A binding site made of helices and loops, with greasy and aromatic side chains lying among polar and charged ones, sets a binder two chemical tasks. It has to cover the nonpolar surface closely, and it has to offer a partner to any polar group it shields from water.

The target here was an HTH araC/xylS-type domain-containing protein from Duffyella gerundensis: MNRQTQIVKALQTWIEANLHHTLSVNDVAEKSGYSIWHIQRLFRQVTHKGVGEYIRERRLINAATALLTSNASVLSVALQYGYESQHAFTRSFRNYFSQPPGSWRRSGCCTATPLFSVIDPSSG

The starting binder was a nanobody: QVQLVESGGGLVQAEGSLRLSCLVSGDVFNILFLGWYRQAPGKQREFVARIFINGNTRYADSVRGRFTISKDNSKKTLYLQMGSLQPEDTAVYYCRLVSRDDYWGQGTQVTVSS

Predicted structure:
């Protein structure tokens, strides 16, 4: 694994641990010691998306998982993953998952193995 | 361990059709969605289509109406039916599976000649 990939993987781990905070491209650049332009380039080479898009995707994926594996309210999940309001979260979630968070929870919750595998009971 | 293996790529004339397949081996828990992405030479990898755990689908604007994503649960296979192919669809096509972890296939080349 080359140095650029190692740097991006370390930043991905740090980003994952910090999704519950305000987290900007500038924060990632500052953490890395690279300019915003350089860190954006590194992320695109390794992750195929810019830092901001990467953060948004990680927040939405974690939120989608939480909606399926917990009883937390939609508002609580939105705030947990750095959205300022349920409305902002719902708009972003709908754009990414093509349905609102409540619908996602209801349809995904009742499906034992909708695609290829059993949902892991130990994570619920 | 989880592996994604794409197949079905090749050379096709413009306006032609191809069907890509992605076989998922191994057990994956808490699947959120599967999808197809593509990367043309010198370009960034881009989203093409995804199918969510509940069966809903989403397409990139550039392929809507021409491509159809589908799955066969019994065969653990994801498909991309590509129609009305154009030279700009030429790319390596990658299968992606997203759970808590992110899995990618090795890619399959699609080349559309004029």
């Amino acid at each position: 694994m080359n140095r650029q990939t190692q740097i991006v993987k370390a930043l991905q781990t740090w980003i994952e641990a910090n999704l519950h905070h305000t987290l900007s491209v500038n924060d990632v650049a500052e953490k890395s010691g690279y300019s915003i332009w350089h860190i954006q380039r590194l992320f695109r080479q390794v992750t195929h998306k810019g830092v901001g898009e990467y953060i948004r995707e990680r927040r939405l994926i974690n939120a989608a998982t939480a909606l399926l594996t917990s009883n937390a309210s939609v508002l609580s999940v939105a705030l947990q993953y750095g959205y300022e309001s349920q409305h902002a979260f719902t708009r972003s979630f709908r754009n990414y998952f093509s349905q609102p968070p409540g619908s996602w929870r209801r349809s995904g919750c009742c499906t034992a193995t909708p695609l290829f595998s059993v949902i892991d009971p130990s994570s619920g | 361990q989880v592996q994604l293996v794409e197949s079905g790529g090749g050379l096709v004339q413009a306006e032609g059709s191809l069907r890509l397949s992605c076989l998922v081996s191994g057990d994956v828990f808490n699947i959120l969605f599967l999808g197809w992405y593509r990367q043309a030479p010198g370009k960034q990898r881009e989203f093409v289509a995804r199918i969510f755990i509940n069966g809903n689908t989403r397409y990139a604007d550039s392929v809507r109406g021409r491509f159809t994503i589908s799955k066969d649960n019994s065969k653990k296979t994801l498909y991309l039916q590509m129609g009305s192919l154009q030279p700009e669809d030429t790319a390596v096509y990658y299968c992606r599976l997203v759970s808590r972890d992110d899995y990618w296939g090795q890619g399959t080349q699609v080349t559309v000649s004029s």

Both chains are numbered sequentially, without an antibody numbering scheme. Nothing was measured: every structure was modelled, and every effect comes from a computed assessment of the interface. Each step was compared with the parent sequence, the best design up to that point.

The first mutation was I53F in CDR2, where the isoleucine lay against the target's W104. It was predicted to stabilize the complex, and it entered the parent sequence. The phenylalanine kept W104 and also reached the target's L68, S107 and G108, suggesting that a broad ring covered surface the isoleucine had left open.

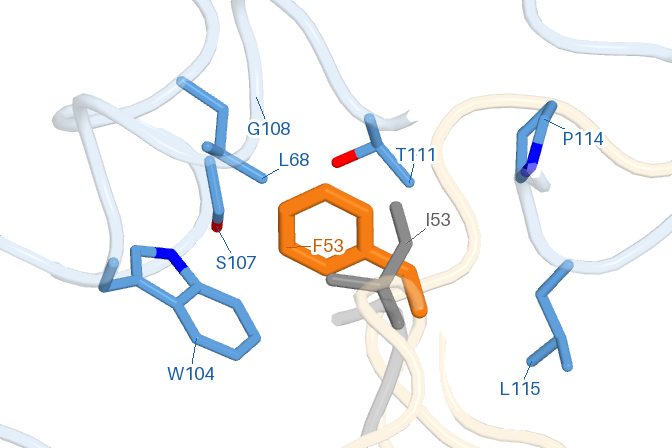
I53F near the target's L68, W104, S107 and G108, with the old side chain gray, the new one orange and target residues blue. Throughout, dashed lines are the polar contacts of just the one model drawn; a bond that most other predictions lack is treated as absent in the text.

Next came L32F in CDR1, at a leucine touching the target's I61 and W104. This was predicted to be severely damaging and was dropped. No reliable binding pose emerged, perhaps because the space was too tight for a rigid ring.

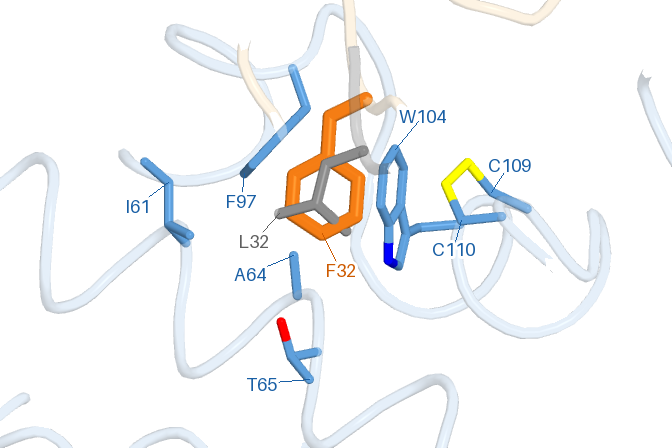
L32F with the target's I61, F97 and W104.

The neighboring F33 rested on the target's Y96 and F97. F33H was computed to be strongly unfavorable, so phenylalanine stayed. The model could not place this variant with confidence. Histidine is smaller and more polar, and probably made a poor partner for the two aromatic rings.

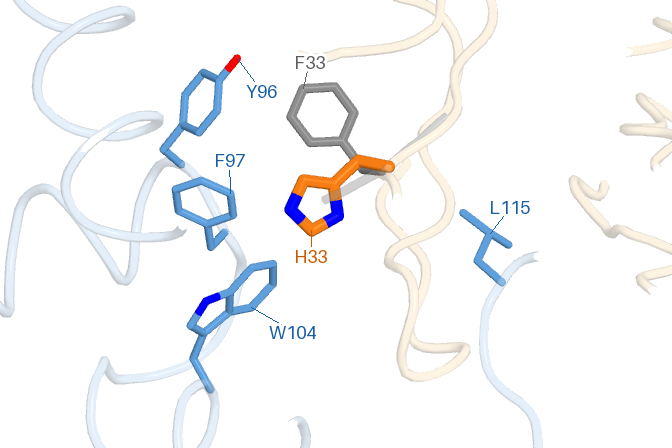
F33H overlaid on the parent pose, with the target's Y96 and F97.

In CDR3, R100I replaced an arginine that had a backbone hydrogen bond to the target's R58. The mutation was predicted to be advantageous and was kept. Isoleucine preserved that bond and packed against the target's N62, while the binder's L32 gained contact with the target's F97. Removing a positive charge beside a target arginine may also have helped.

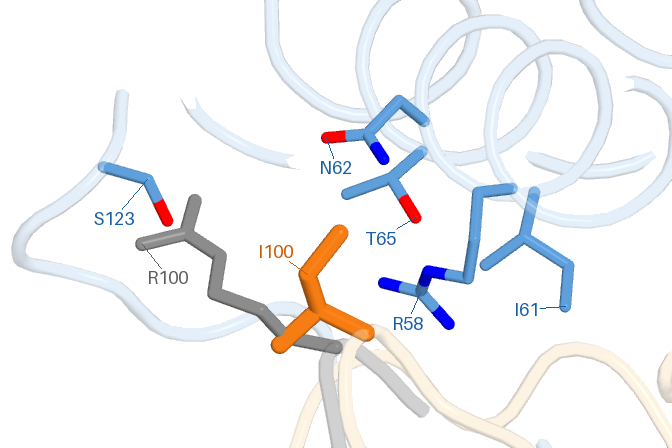
R100I with the target's R58, I61, N62 and T65.

The following step combined F53I, giving up the ring that lay on the target's L68, W104, S107 and G108, with V98F, at a CDR3 valine touching the target's I61. The pair was predicted to destabilize the complex greatly and was discarded. No dependable pose remained. Since the starting design had docked with I53, crowding by F98 is a reasonable suspect, though it was not tested alone.

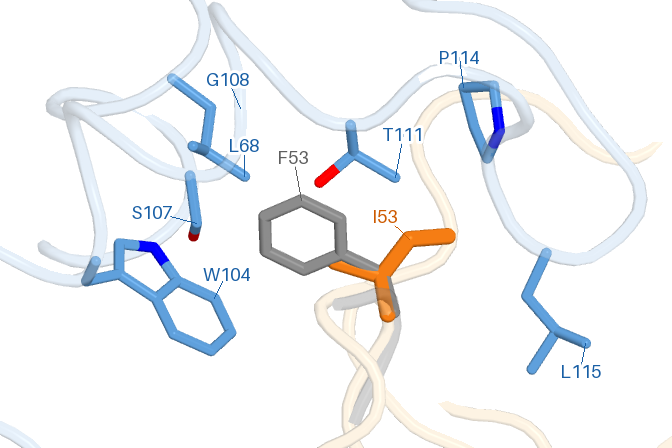
F53I overlaid on the parent pose, with the target's L68, W104, S107 and G108.

F53E then put a carboxylate in place of the same ring. It was computed to be highly unfavorable and was set aside. Again the docking was uncertain, plausibly because a charge is costly to bury against the target's L68 and W104.

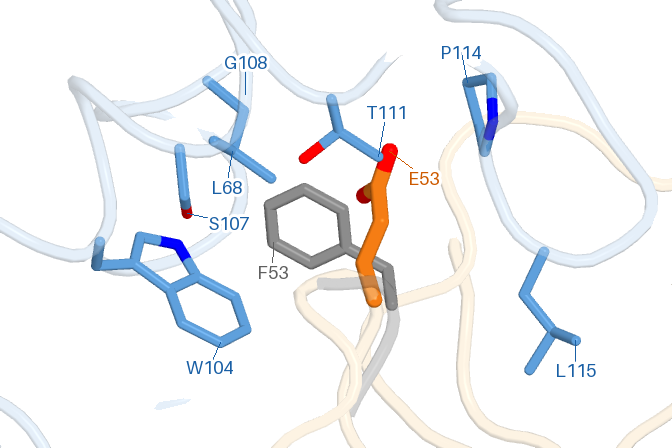
F53E overlaid on the parent pose, with the target's L68, W104, S107 and G108.

F33L revisited the phenylalanine on the target's Y96 and F97. The prediction was that it badly destabilized the complex, and it was not kept. Leucine held F97 but lost Y96, and the binder's L32 also came off F97. Together with F33H, this suggests that the position needed a ring that was both large and nonpolar.

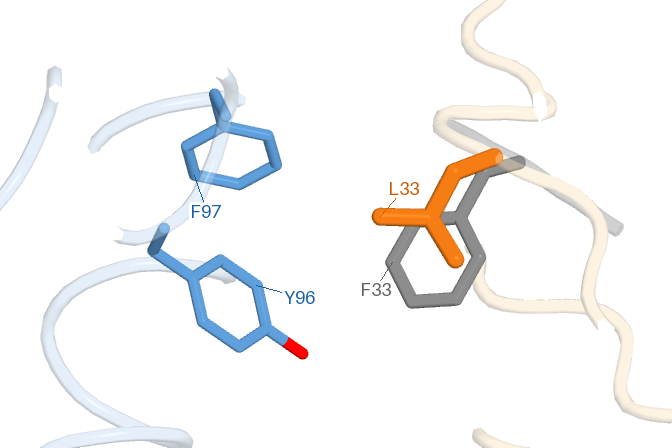
F33L with the target's Y96 and F97.

Two CDR2 mutations followed: F52Y, at a ring packed on the target's F97, S98 and W104, and N56L, at an asparagine hydrogen-bonded to the target's Q99. Together they were computed to be favorable, and both joined the parent sequence. Tyrosine kept the packing and added hydrogen bonds to the target's S98 and Y96 backbone, while leucine packed against Q99. A hydroxyl finding partners at the edge of an aromatic patch is an appealing explanation, but either mutation could have supplied the gain.

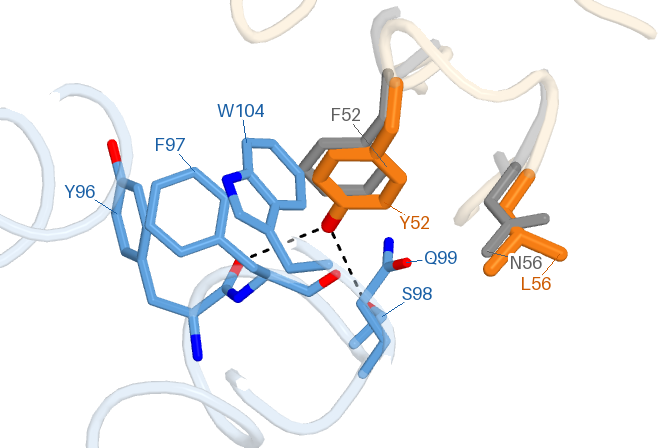
F52Y and N56L with the target's Y96, F97, S98, Q99 and W104.

D101N removed a charge from a CDR3 residue with no consistent target contact. It was predicted to be tolerated, with no real gain, so the parent sequence stood. The asparagine found no steady partner either.

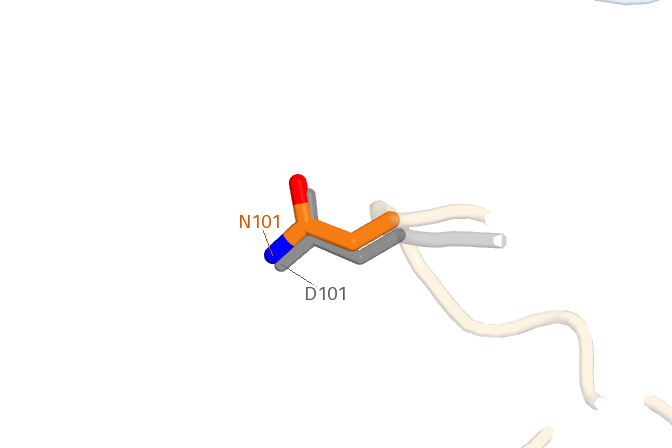
D101N, with no target residue close enough to draw.

R96H and V98Y were tried together in CDR3. The binder's R96 formed a salt bridge with the target's E57, though it also sat near the like-charged K49, and its V98 touched the target's I61. The combination was predicted to be damaging and was rejected. Tyrosine packed on E57 and I61 and hydrogen-bonded to the target's E57 and R58, but histidine made no lasting contact. The lost salt bridge may have outweighed the new bonds, or the bulky tyrosine may have disturbed the fit.

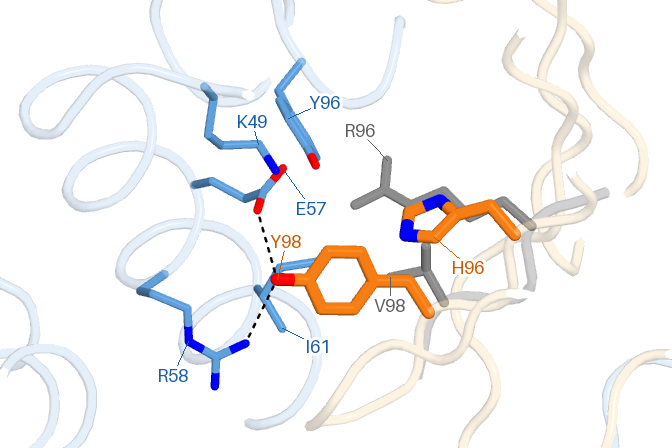
R96H and V98Y with the target's K49, E57, R58 and I61.

F29S changed a CDR1 phenylalanine that by then only grazed the target's S117. The computed effect was neutral, and it was not adopted. Serine made no regular contact, so the ring had apparently contributed little.

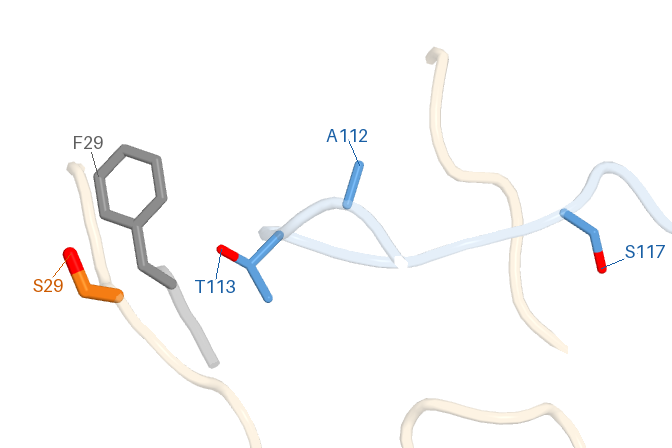
F29S with the target's A112, T113 and S117.

The next step paired L56I, at the leucine on the target's Q99, with S99Y, at a CDR3 serine brushing the target's I61. This was computed to be unfavorable, and neither was retained. Isoleucine still met Q99, and tyrosine only skimmed the target's T65. Elsewhere, the binder's L32 lost the target's F97, its L34 lost L115, and its Y52 lost the bond to S98. That loosening may explain the result, but it cannot be assigned to one mutation.

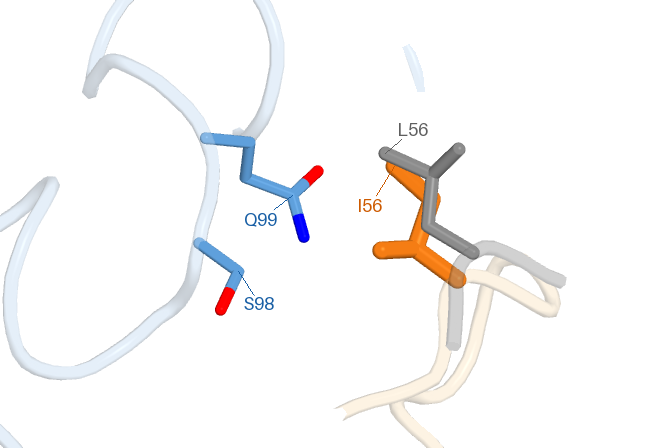
L56I with the target's S98 and Q99.

I31T altered a CDR1 isoleucine lying on the target's L115 and F116. It was predicted to be tolerated without improving on the parent sequence, which stayed. Threonine gave up F116 but kept L115 and hydrogen-bonded to its backbone, seemingly an even trade.

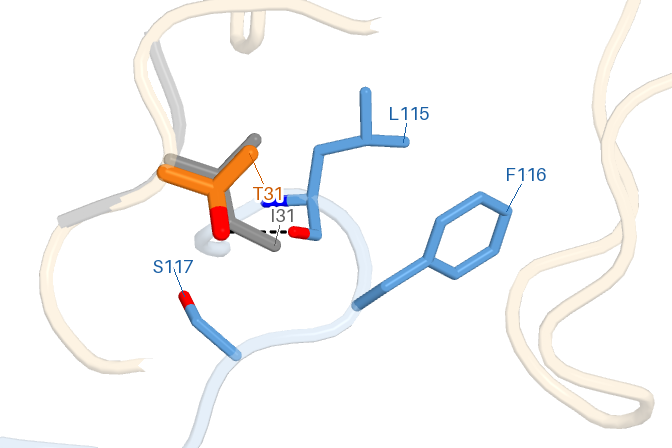
I31T with the target's L115, F116 and S117.

In CDR3, D102S removed a negative charge near the target's E57. It was predicted neither to stabilize nor to destabilize the complex, and it was passed over. Serine made no steady contact, and any repulsion it relieved had presumably been weak.

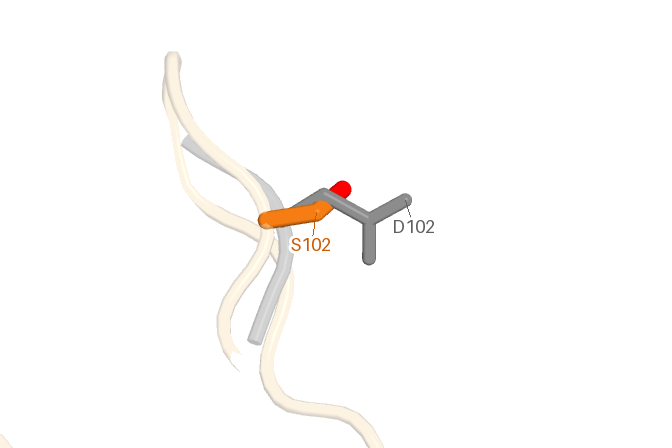
D102S, with no target residue close enough to draw.

L32H replaced the leucine now nestled against the target's I61, F97 and W104. It was computed to be very unfavorable, so leucine remained. The pose shifted: histidine kept W104 but traded I61 and F97 for A64 and T65, hydrogen-bonding to the latter, and the binder's L34 and K71 left the target's L115. As with L32F, a flat ring seemed a poor fit for this space.

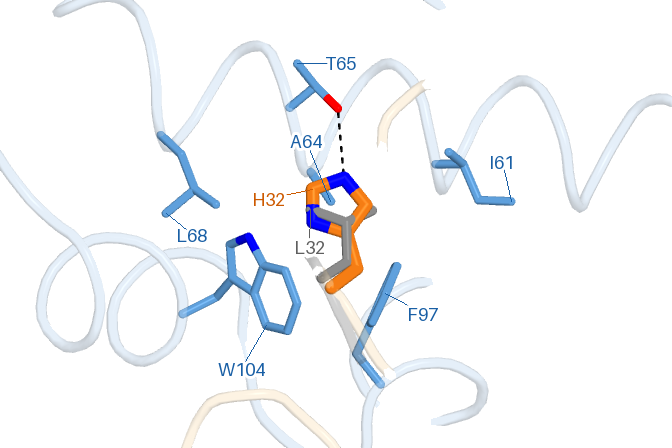
L32H with the target's I61, A64, T65, F97 and W104.

L56V shortened the side chain resting on the target's Q99. Predicted to be tolerated but no better, it was not carried forward. Valine still touched Q99. The binder's Y52 lost its bond to the target's S98 while the binder's R58 gained one to the target's Y96 backbone, and these changes may have offset each other.

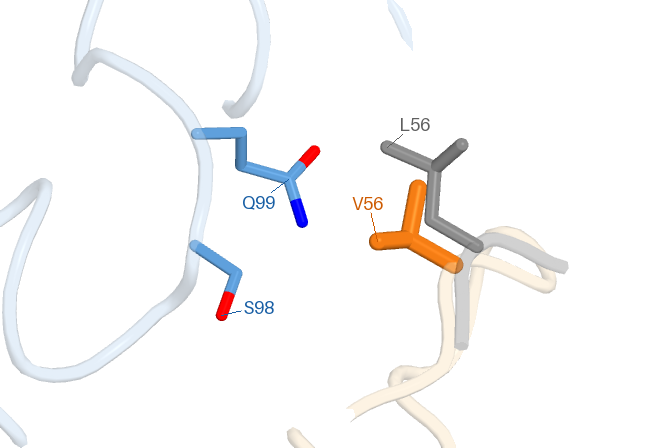
L56V with the target's S98 and Q99.

The best design carried I53F, R100I, F52Y and N56L. It had a confidently modelled interface and was predicted to form a far more stable complex than the starting nanobody.

Its sequence was: QVQLVESGGGLVQAEGSLRLSCLVSGDVFNILFLGWYRQAPGKQREFVARIYFNGLTRYADSVRGRFTISKDNSKKTLYLQMGSLQPEDTAVYYCRLVSIDDYWGQGTQVTVSS

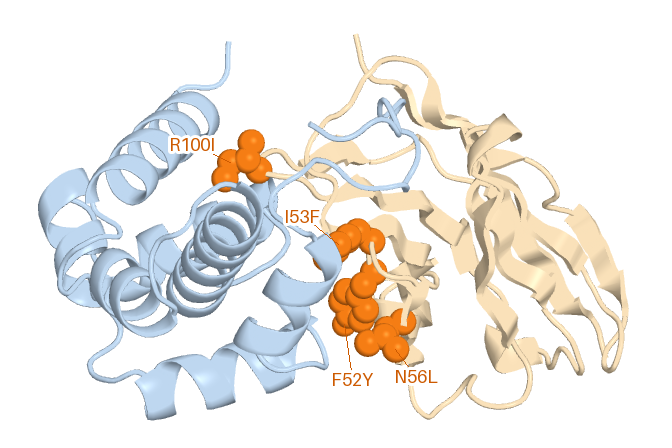
The final complex, with the target pale blue, the binder pale orange and the mutated side chains as orange spheres.

For this target, the predictions favor close nonpolar packing on its I61, Y96, F97 and W104. On the binder, that means leucine at 32, phenylalanine at 33, and phenylalanine at 53 reaching toward the target's L68. They also favor tyrosine at 52 combined with a small aliphatic residue such as leucine or valine at 56, and isoleucine over arginine at 100. The binder's R96, paired with the target's E57, and its compact V98 look worth keeping, although they were changed only in combinations. The target's L115 and F116 offer a second patch, covered by binder residues including I31 and L34, while binder positions 29, 31, 101 and 102 showed some latitude. The predictions argue against rings at 32, smaller or more polar side chains at 33, and a negative charge at 53.